# Changing an antibody at its interface with a DUF559 domain-containing protein

Let's begin on the surface that the antibody covered. The target was a DUF559 domain-containing protein, and the patch was made of strands, neighboring loops and the end of a helix. The binder was an antibody Fv, with a heavy chain (HC) and a light chain (LC).

Here is the target: MIKLLEQYLGSINESIYNKKRPRAEGTELITSVIQTFAKENQFGFEREVFLGLTRKTNDYKGLIDIIIIKPDGTRYAIEIDSSNKKWSLEKLIHAHNIGYVPVWIRWHTKIKIEIPKHINLINLIKGK

And here is the starting design: VH: QVQLVQSGAEVKKPGSSVKVSCKASGGNFNRLLISWVRQAPGQGLEWMGGILPKSGSTNYAQKFQGRVTITADESSAYMELSSLRSEDTAVYYCATIDLRSPFNYFDYWGQGTLVTVSS VL: DIQMTQSPSTLSASVGDRVTITCRASQNINKVLAWYQQKPGKAPNLLIYKASTLHTGVPSRFSGSGSGTEFTLTISSLQPDDLATYYCQQTKGRYTFGQGTKVEVK

Modelled complex:
């Protein structure tokens, strides 16, 4: 699953770096490609899913950006970030602990924080 | 609440095929993962495969790949097992996972369908 | 695929006894494990999911523990209604079951 998803995202790698586009539009383009990926492979697709982790600082429910579900029952938790968000990694660690395959999709800025070993990285950061 | 009602018992000859049905009611069929699990007499439970009815996407256990076909319509799932052998004599269950739950577990089971394969 | 191994295969105990059943996974499954109870002629019933969370309506004498590769199901005080075969199942994907443990009364 992850290698094929990475191939899908490779087709739009240049278009997410349009300087006239807000970062939120780049994230939505990535999201739309993942939705197309799920539809074409007939996987389950859900957005903004609560897996039971509440952020201690403000009591907000931690929502996973995207869940992919395969017919064999395997579930993937996907976070899309343009920056080094430790909270996204905390959500992905939690997802891993309850049986999800955690995936971190990074674009835009360089990765400057340690990535836990169980988290699968899809790196869309240009060598700029 | 999901209820699963399966088709009746079957007696089959070696080399033939069987198709077992599983009718779901009382829930949203498109939010389920439907799996088939079999149990030979005196033996344990064995997952055969599953389907996401919304998309029609399937996955099969390696042991049954090439012999099993799982399909679905609007309210039912079907399991077809071909090239039957005496070792395929078993009770065949359908079971569901509600995909709204963040956790995988089979909380609803059909009553089971006995398939007997004999000469 | 992930292999699941249960022990013992058969267990004899008296009413009121503490009963423990062990399940081992061939690789780390974190806490992604369910326990089922099956009585003769009936479909399995879910007892526990997420290794230790009781399913709705399951008596509190049932408990589950473990993480990684080793898991246990415990019945704190065996009742006649608990005579059944118990199965563990990894629920990470491509589900596999333990071979079962039959619990009998002496």
């Amino acid at each position: 699953m992850i290698k094929l998803l990475e191939q899908y995202l490779g087709s739009i790698n240049e278009s997410i770096y349009n300087k006239k586009r807000p970062r939120a539009e780049g994230t939505e383009l990535i999201t739309s490609v993942i939705q197309t990926f799920a539809k074409e492979n007939q996987f389950g697709f859900e957005r903004e899913v609560f897996l039971g982790l509440t952020r201690k600082t403000n009591d907000y429910k931690g929502l996973i950006d995207i869940i992919i579900i395969k017919p064999d029952g395997t579930r993937y938790a996907i976070e899309i970030d343009s920056s080094n968000k430790k909270w996204s990694l905390e959500k992905l660690i939690h997802a891993h602990n309850i049986g999800y395959v955690p995936v971190w999709i990074r674009w835009h800025t360089k990765i400057k924080i340690e990535i836990p070993k169980h988290i699968n990285l899809i790196n869309l950061i240009k060598g700029k | 609440q999901v209820q699963l009602v399966q088709s009746g018992a079957e007696v089959k000859k070696p080399g033939s095929s069987v198709k077992v049905s599983c009718k779901a009611s009382g829930g949203n069929f498109n939010r389920l993962l439907i799996s088939w699990v079999r149990q030979a007499p005196g033996q344990g439970l064995e997952w055969m495969g599953g389907i996401l009815p919304k998309s029609g996407s399937t996955n099969y256990a390696q042991k049954f790949q090439g012999r099993v076909t799982i399909t679905a319509d609007e309210s039912s799932a079907y399991m077809e097992l071909s090239s039957l052998r005496s070792e395929d004599t078993a009770v065949y269950y359908c079971a569901t996972i509600d995909l709204r739950s963040p956790f995988n577990y089979f909380d609803y089971w059909g009553q089971g369908t006995l398939v007997t394969v004999s000469s | 695929d992930i292999q699941m191994t249960q022990s013992p295969s058969t267990l004899s105990a008296s009413v009121g006894d503490r009963v423990t059943i062990t399940c081992r996974a061939s690789q780390n499954i974190n806490k992604v494990l369910a326990w089922y109870q099956q009585k003769p002629g009936k479909a399995p019933n879910l007892l526990i999911y997420k290794a230790s969370t009781l399913h709705t309506g399951v008596p509190s004498r049932f408990s589950g523990s473990g993480s990684g590769t080793e898991f246990t199901l415990t019945i704190s005080s065996l009742q006649p209604d608990d005579l059944a075969t118990y199965y563990c199942q990894q629920t990470k994907g491509r589900y596999t079951f333990g071979q079962g443990t039959k619990v009998e009364v002496k």

Numbering runs sequentially along each chain, not by an antibody scheme, and residues without HC or LC belong to the target. At the start, both chains gathered around the loop carrying P71 and D72, with further contacts at Q42, R75 and the stretch from H96 to Y100.

Every structure and binding effect I'll describe was computed, not measured. Each round began from the best design so far, which I'll call the parent.

## Round 1: LC R94->E

We start in CDR-L3, where an arginine became glutamate. LC R94 had rested against D72, and their backbones shared a hydrogen bond.

Following this change, the complex was predicted to be far less stable, and the parent stayed. No reliable pose emerged, but a reasonable inference is that the new negative charge repelled D72.

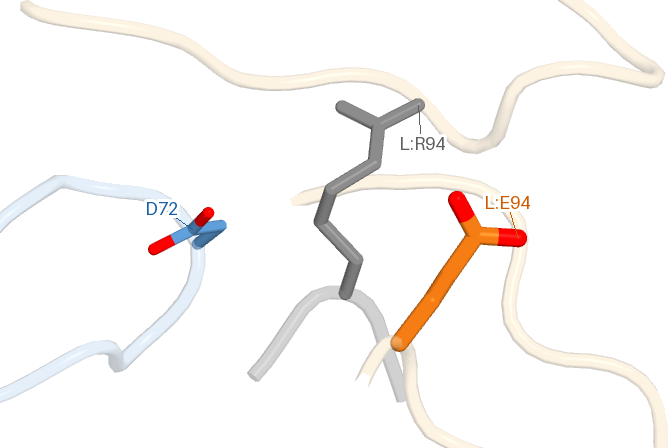
LC R94->E beside D72, with the old side chain in gray, the new one in orange and the target in blue. Only one of the repeated predictions is pictured each time, with dashes for its possible hydrogen bonds; some don't hold up in repeat predictions, and the text doesn't count them.

## Round 2: LC R94->H

Next, that same arginine against D72 became histidine, which is shorter and usually uncharged.

Against the parent, LC R94->H likely lost on binding and was dropped. The antibody could not be placed with confidence. Perhaps a long, positive side chain suited this acidic spot, so that removing the charge cost something and reversing it cost more.

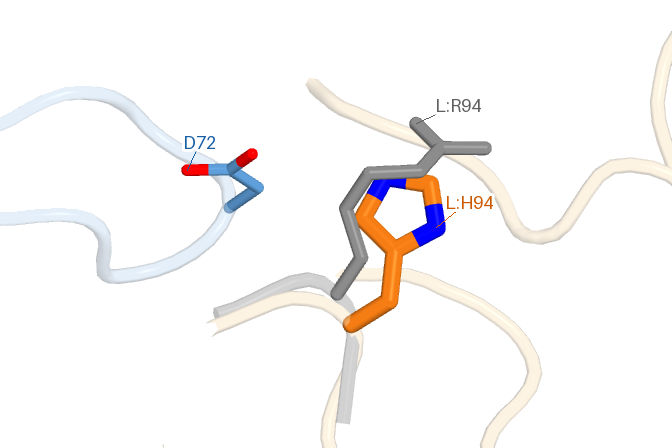
LC R94->H, shown with target residue D72.

## Round 3: HC S57->T

Over in CDR-H2, a serine became threonine. HC S57 had touched Q42 and P71 and hydrogen-bonded to the backbone of Q42.

In the prediction, this seemed to hurt binding, so serine remained. There was no trustworthy pose to inspect. Threonine keeps the hydroxyl, but its extra methyl may have crowded the site or turned that hydroxyl away.

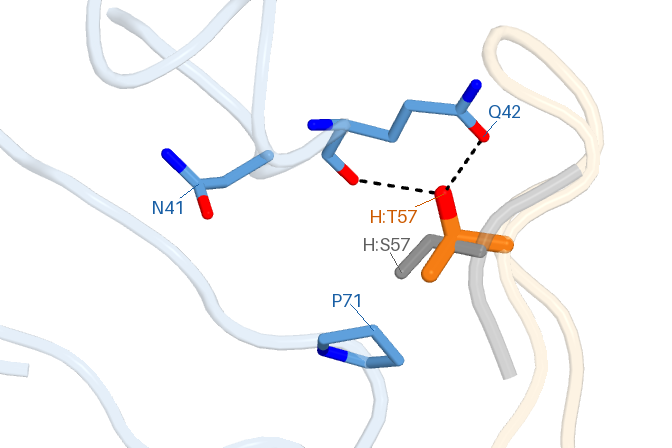
HC S57->T with N41, Q42 and P71 of the target.

## Round 4: HC L52->F and LC V32->L

Here two hydrophobic side chains grew at once. HC L52, which lay against P71, became phenylalanine, and LC V32, which lay against G99, became leucine.

The computed verdict was strongly destabilizing for binding, and neither change was kept. The pose was uncertain. Extra bulk is a plausible cause, though this round cannot tell us at which position.

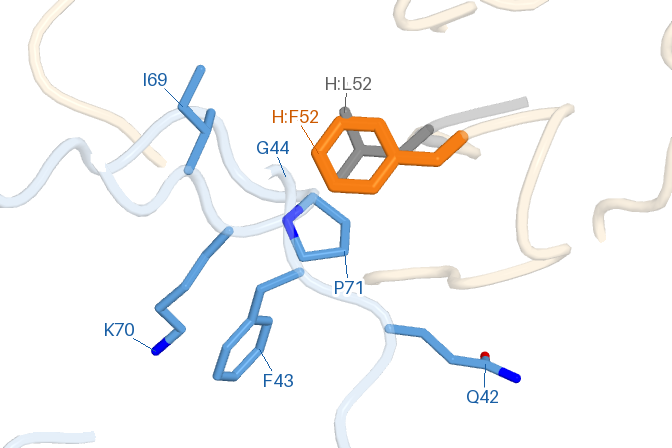
HC L52->F near target residues Q42 to G44 and I69 to P71.

## Round 5: HC L52->V

Now HC L52, the CDR-H2 leucine on P71, was changed alone, to the smaller valine.

With valine in place, the modelled complex was much less stable, and leucine stayed. No convincing arrangement was found. Valine is shorter and branches closer to the backbone, so I suspect that reach and shape mattered beyond simple hydrophobicity.

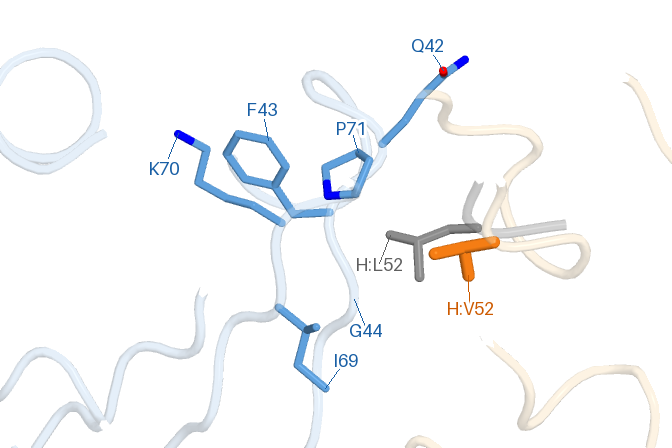
HC L52->V with nearby target residues, including F43, I69 and P71.

## Round 6: HC S101->N

Moving to CDR-H3, a serine became asparagine. HC S101 had used its backbone to hydrogen-bond to R75.

Compared with the parent, HC S101->N likely won on binding, and this design became the new parent. The bond to R75 persisted, and the differences lay elsewhere. The backbone of HC D98 also bonded to R75, HC R100 settled against E46, and HC L52 reached K70. Meanwhile, HC N104 lost its hydrogen bond to R75, LC N30 lost its bond to the H96 backbone, and LC Y95 left D72. Asparagine may therefore have acted indirectly, by adjusting how the loop sat.

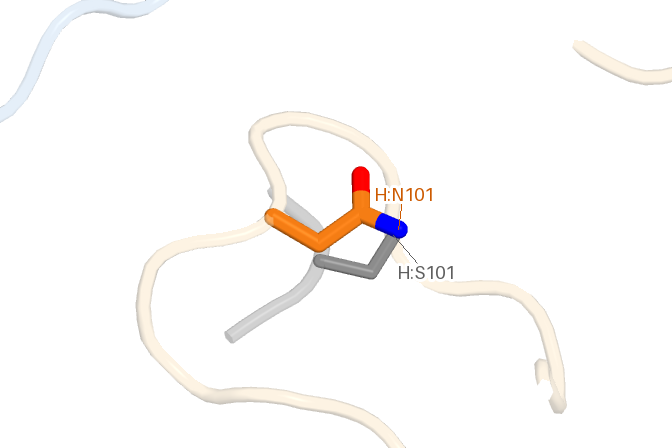
HC S101->N, with no target residue near enough to be drawn.

## Round 7: HC L52->D

In this parent, HC L52 touched F43, K70 and P71. It was changed to aspartate, similar in size but charged.

The change seemed to hurt predicted binding badly and was discarded. No dependable pose resulted. Despite the nearby lysine, burying a carboxylate against F43 and P71 would probably mean shedding water with little in return.

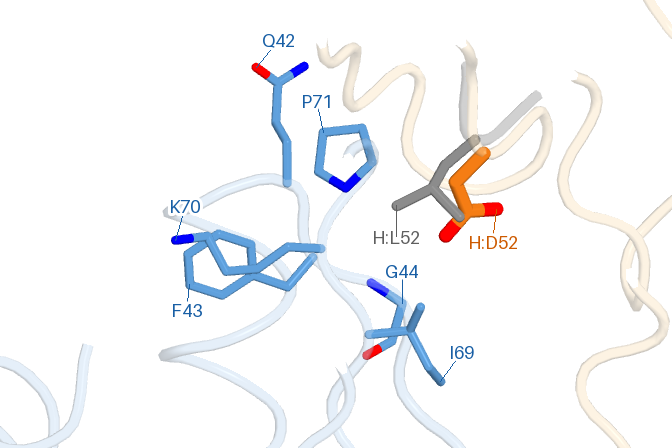
HC L52->D, laid onto the parent's pose, with target residues including F43, K70 and P71.

## Round 8: LC V32->F

In CDR-L1, LC V32 sat against I98 and G99, where the target helix ended. It became phenylalanine.

The predicted verdict on this variant was sharply destabilizing for binding, and the parent stood. Its placement was unresolved, but a large, rigid ring may have held the loop away from the helix.

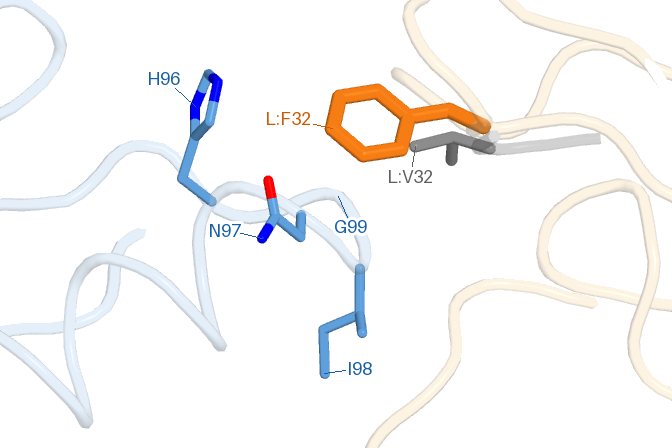
LC V32->F alongside H96, N97, I98 and G99.

## Round 9: LC Y95->D

Back in CDR-L3, LC Y95, whose contact in the parent was G73, became aspartate.

After this change, the complex was expected to be far less stable, so tyrosine was retained. The antibody took a different pose, in which LC D95 formed a salt bridge with K61. Losing the ring and adding an acid near D72 may have disfavored the earlier arrangement. Notice that a new salt bridge need not mean a better interface.

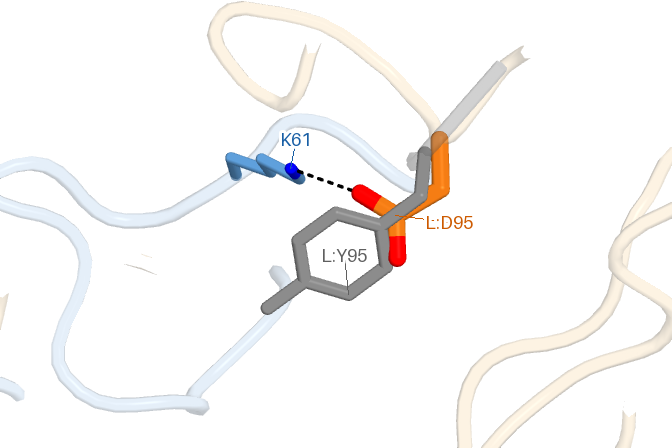
LC Y95->D and target K61, with the old binder laid onto the new pose.

## Round 10: HC F103->E

HC F103, in CDR-H3, had leaned on I98. Here it became glutamate.

Set against the parent, HC F103->E likely lost on binding and went no further. The glutamate found no consistent partner on the target. Presumably a hydrophobic contact had been given up, and isoleucine offered nothing to a charge.

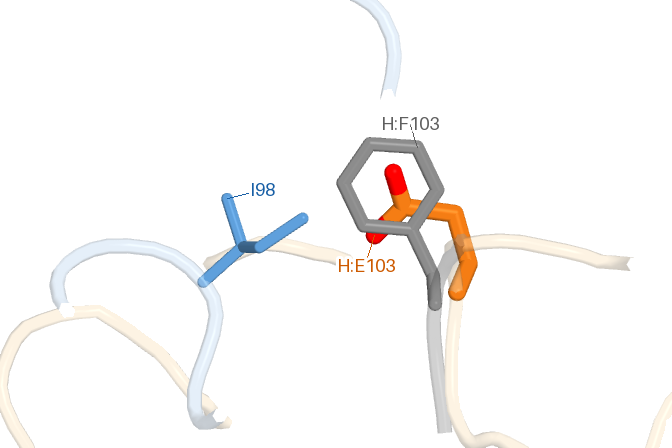
HC F103->E next to target residue I98.

## Round 11: LC Y95->Q

This time LC Y95, the tyrosine on G73, became glutamine, which is polar but neutral.

By the calculation, this seemed to hurt binding greatly, and the parent was kept. LC Q95 hydrogen-bonded to the D72 backbone. Bonds also formed from HC N104 and the HC L99 backbone to R75, and from LC N30 to the H96 backbone. But LC R94 lost its backbone bond with D72, and HC R100 lost bonds to the backbones of R47 and E48. Since a neutral replacement also fared poorly, the aromatic ring itself probably mattered.

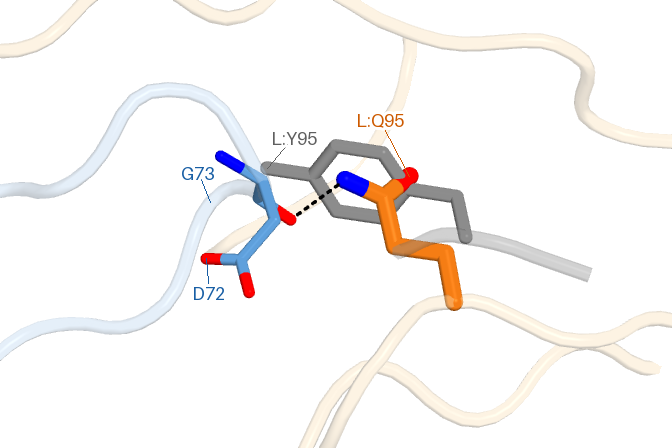
LC Y95->Q with D72 and G73 of the target.

## Round 12: LC V32->A

We return to LC V32, still against I98 and G99. It was trimmed to alanine.

The modelled verdict was stabilizing for binding, and the variant became the parent. Alanine only grazed N97, I98 and G99, but look at its neighbors. LC K31 gained a backbone-to-backbone hydrogen bond with N97, while LC N30 met N97 and recovered its bond to the H96 backbone. Elsewhere, HC L52 lost touch with K70. The smaller side chain apparently let CDR-L1 approach the helix, which would also fit the results with larger residues here.

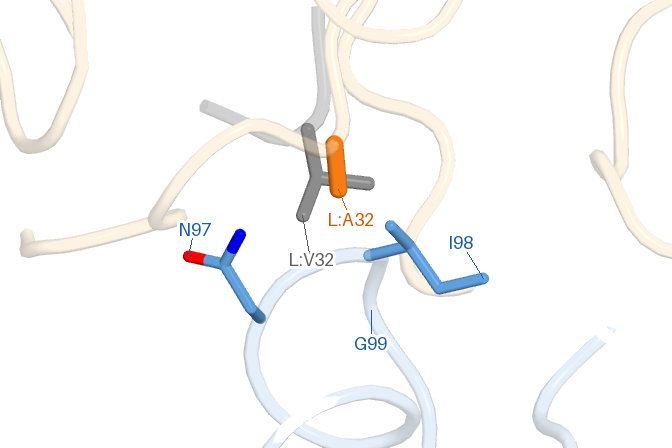
LC V32->A beside N97, I98 and G99.

## Round 13: HC L52->W

HC L52, now resting on F43 and P71, became tryptophan, the largest side chain.

Following HC L52->W, the computed complex was far less stable, and leucine was kept. No pose could be assigned with confidence. Taken with the other replacements, this suggests a snug hydrophobic site that matched leucine's size and shape.

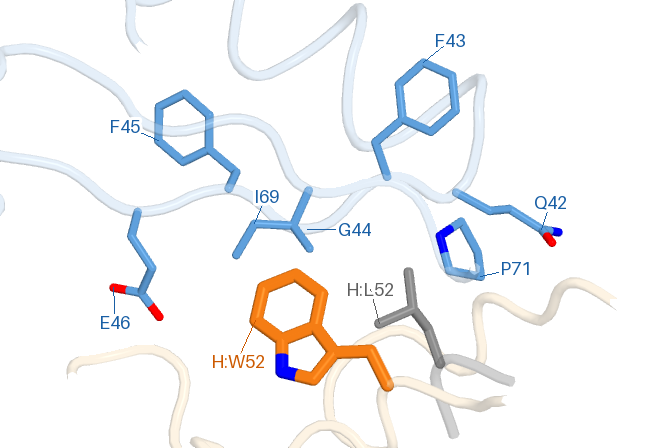
HC L52->W with target residues Q42 to E46, I69 and P71.

## Round 14: HC T58->A and LC K31->I

HC T58, which only brushed P71, became alanine. At the same time LC K31, bonded backbone to backbone with N97, became isoleucine.

Against the parent, the pair likely won on binding, and both were carried forward. HC A58 still scarcely met P71, and HC S57 lost its hydrogen bond to the Q42 backbone. LC I31 kept the backbone bond and added packing against N97 and I98. That packing is a tempting explanation, but neither change was tried alone, so neither can take the credit.

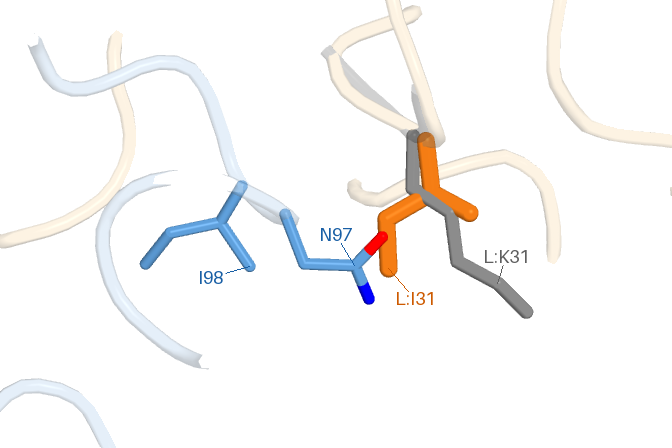
LC K31->I with target residues N97 and I98.

## The design with HC T58->A, HC S101->N, LC K31->I and LC V32->A

The best design carried these four changes. It was predicted to bind far better than the start, and its interface was modelled with confidence.

Here is its sequence: VH: QVQLVQSGAEVKKPGSSVKVSCKASGGNFNRLLISWVRQAPGQGLEWMGGILPKSGSANYAQKFQGRVTITADESSAYMELSSLRSEDTAVYYCATIDLRNPFNYFDYWGQGTLVTVSS VL: DIQMTQSPSTLSASVGDRVTITCRASQNINIALAWYQQKPGKAPNLLIYKASTLHTGVPSRFSGSGSGTEFTLTISSLQPDDLATYYCQQTKGRYTFGQGTKVEVK

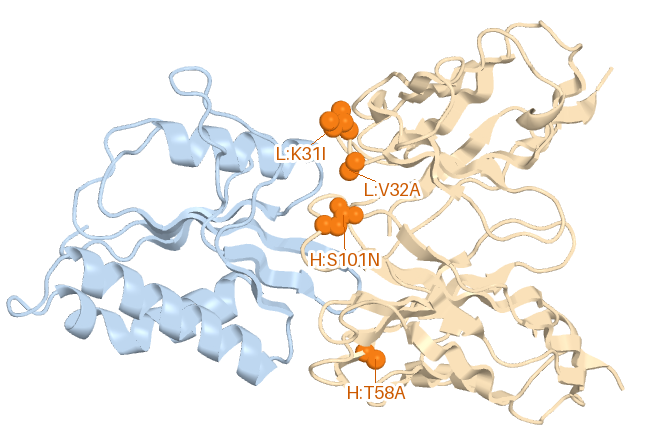
The whole final complex, with the target in pale blue, the binder in pale orange and the changed side chains as orange spheres.

So what does this target want? Around F43 and the stretch from P71 to G73, the predictions favored leucine at HC 52, a small serine at HC 57, arginine at LC 94 and an aromatic tyrosine at LC 95. In CDR-H3, they favored asparagine at HC 101, with its backbone on R75, and phenylalanine at HC 103, against I98. HC R100 also formed a salt bridge with E46, though that position was never varied.

At the helix, they favored a small residue at LC 32, with its neighbors making the contacts. Isoleucine at LC 31 was supported only in company with alanine at HC 58.

The predictions argued against acids at HC 52, HC 103, LC 94 and LC 95, against bulk at LC 32, and against making HC 52 either larger or smaller.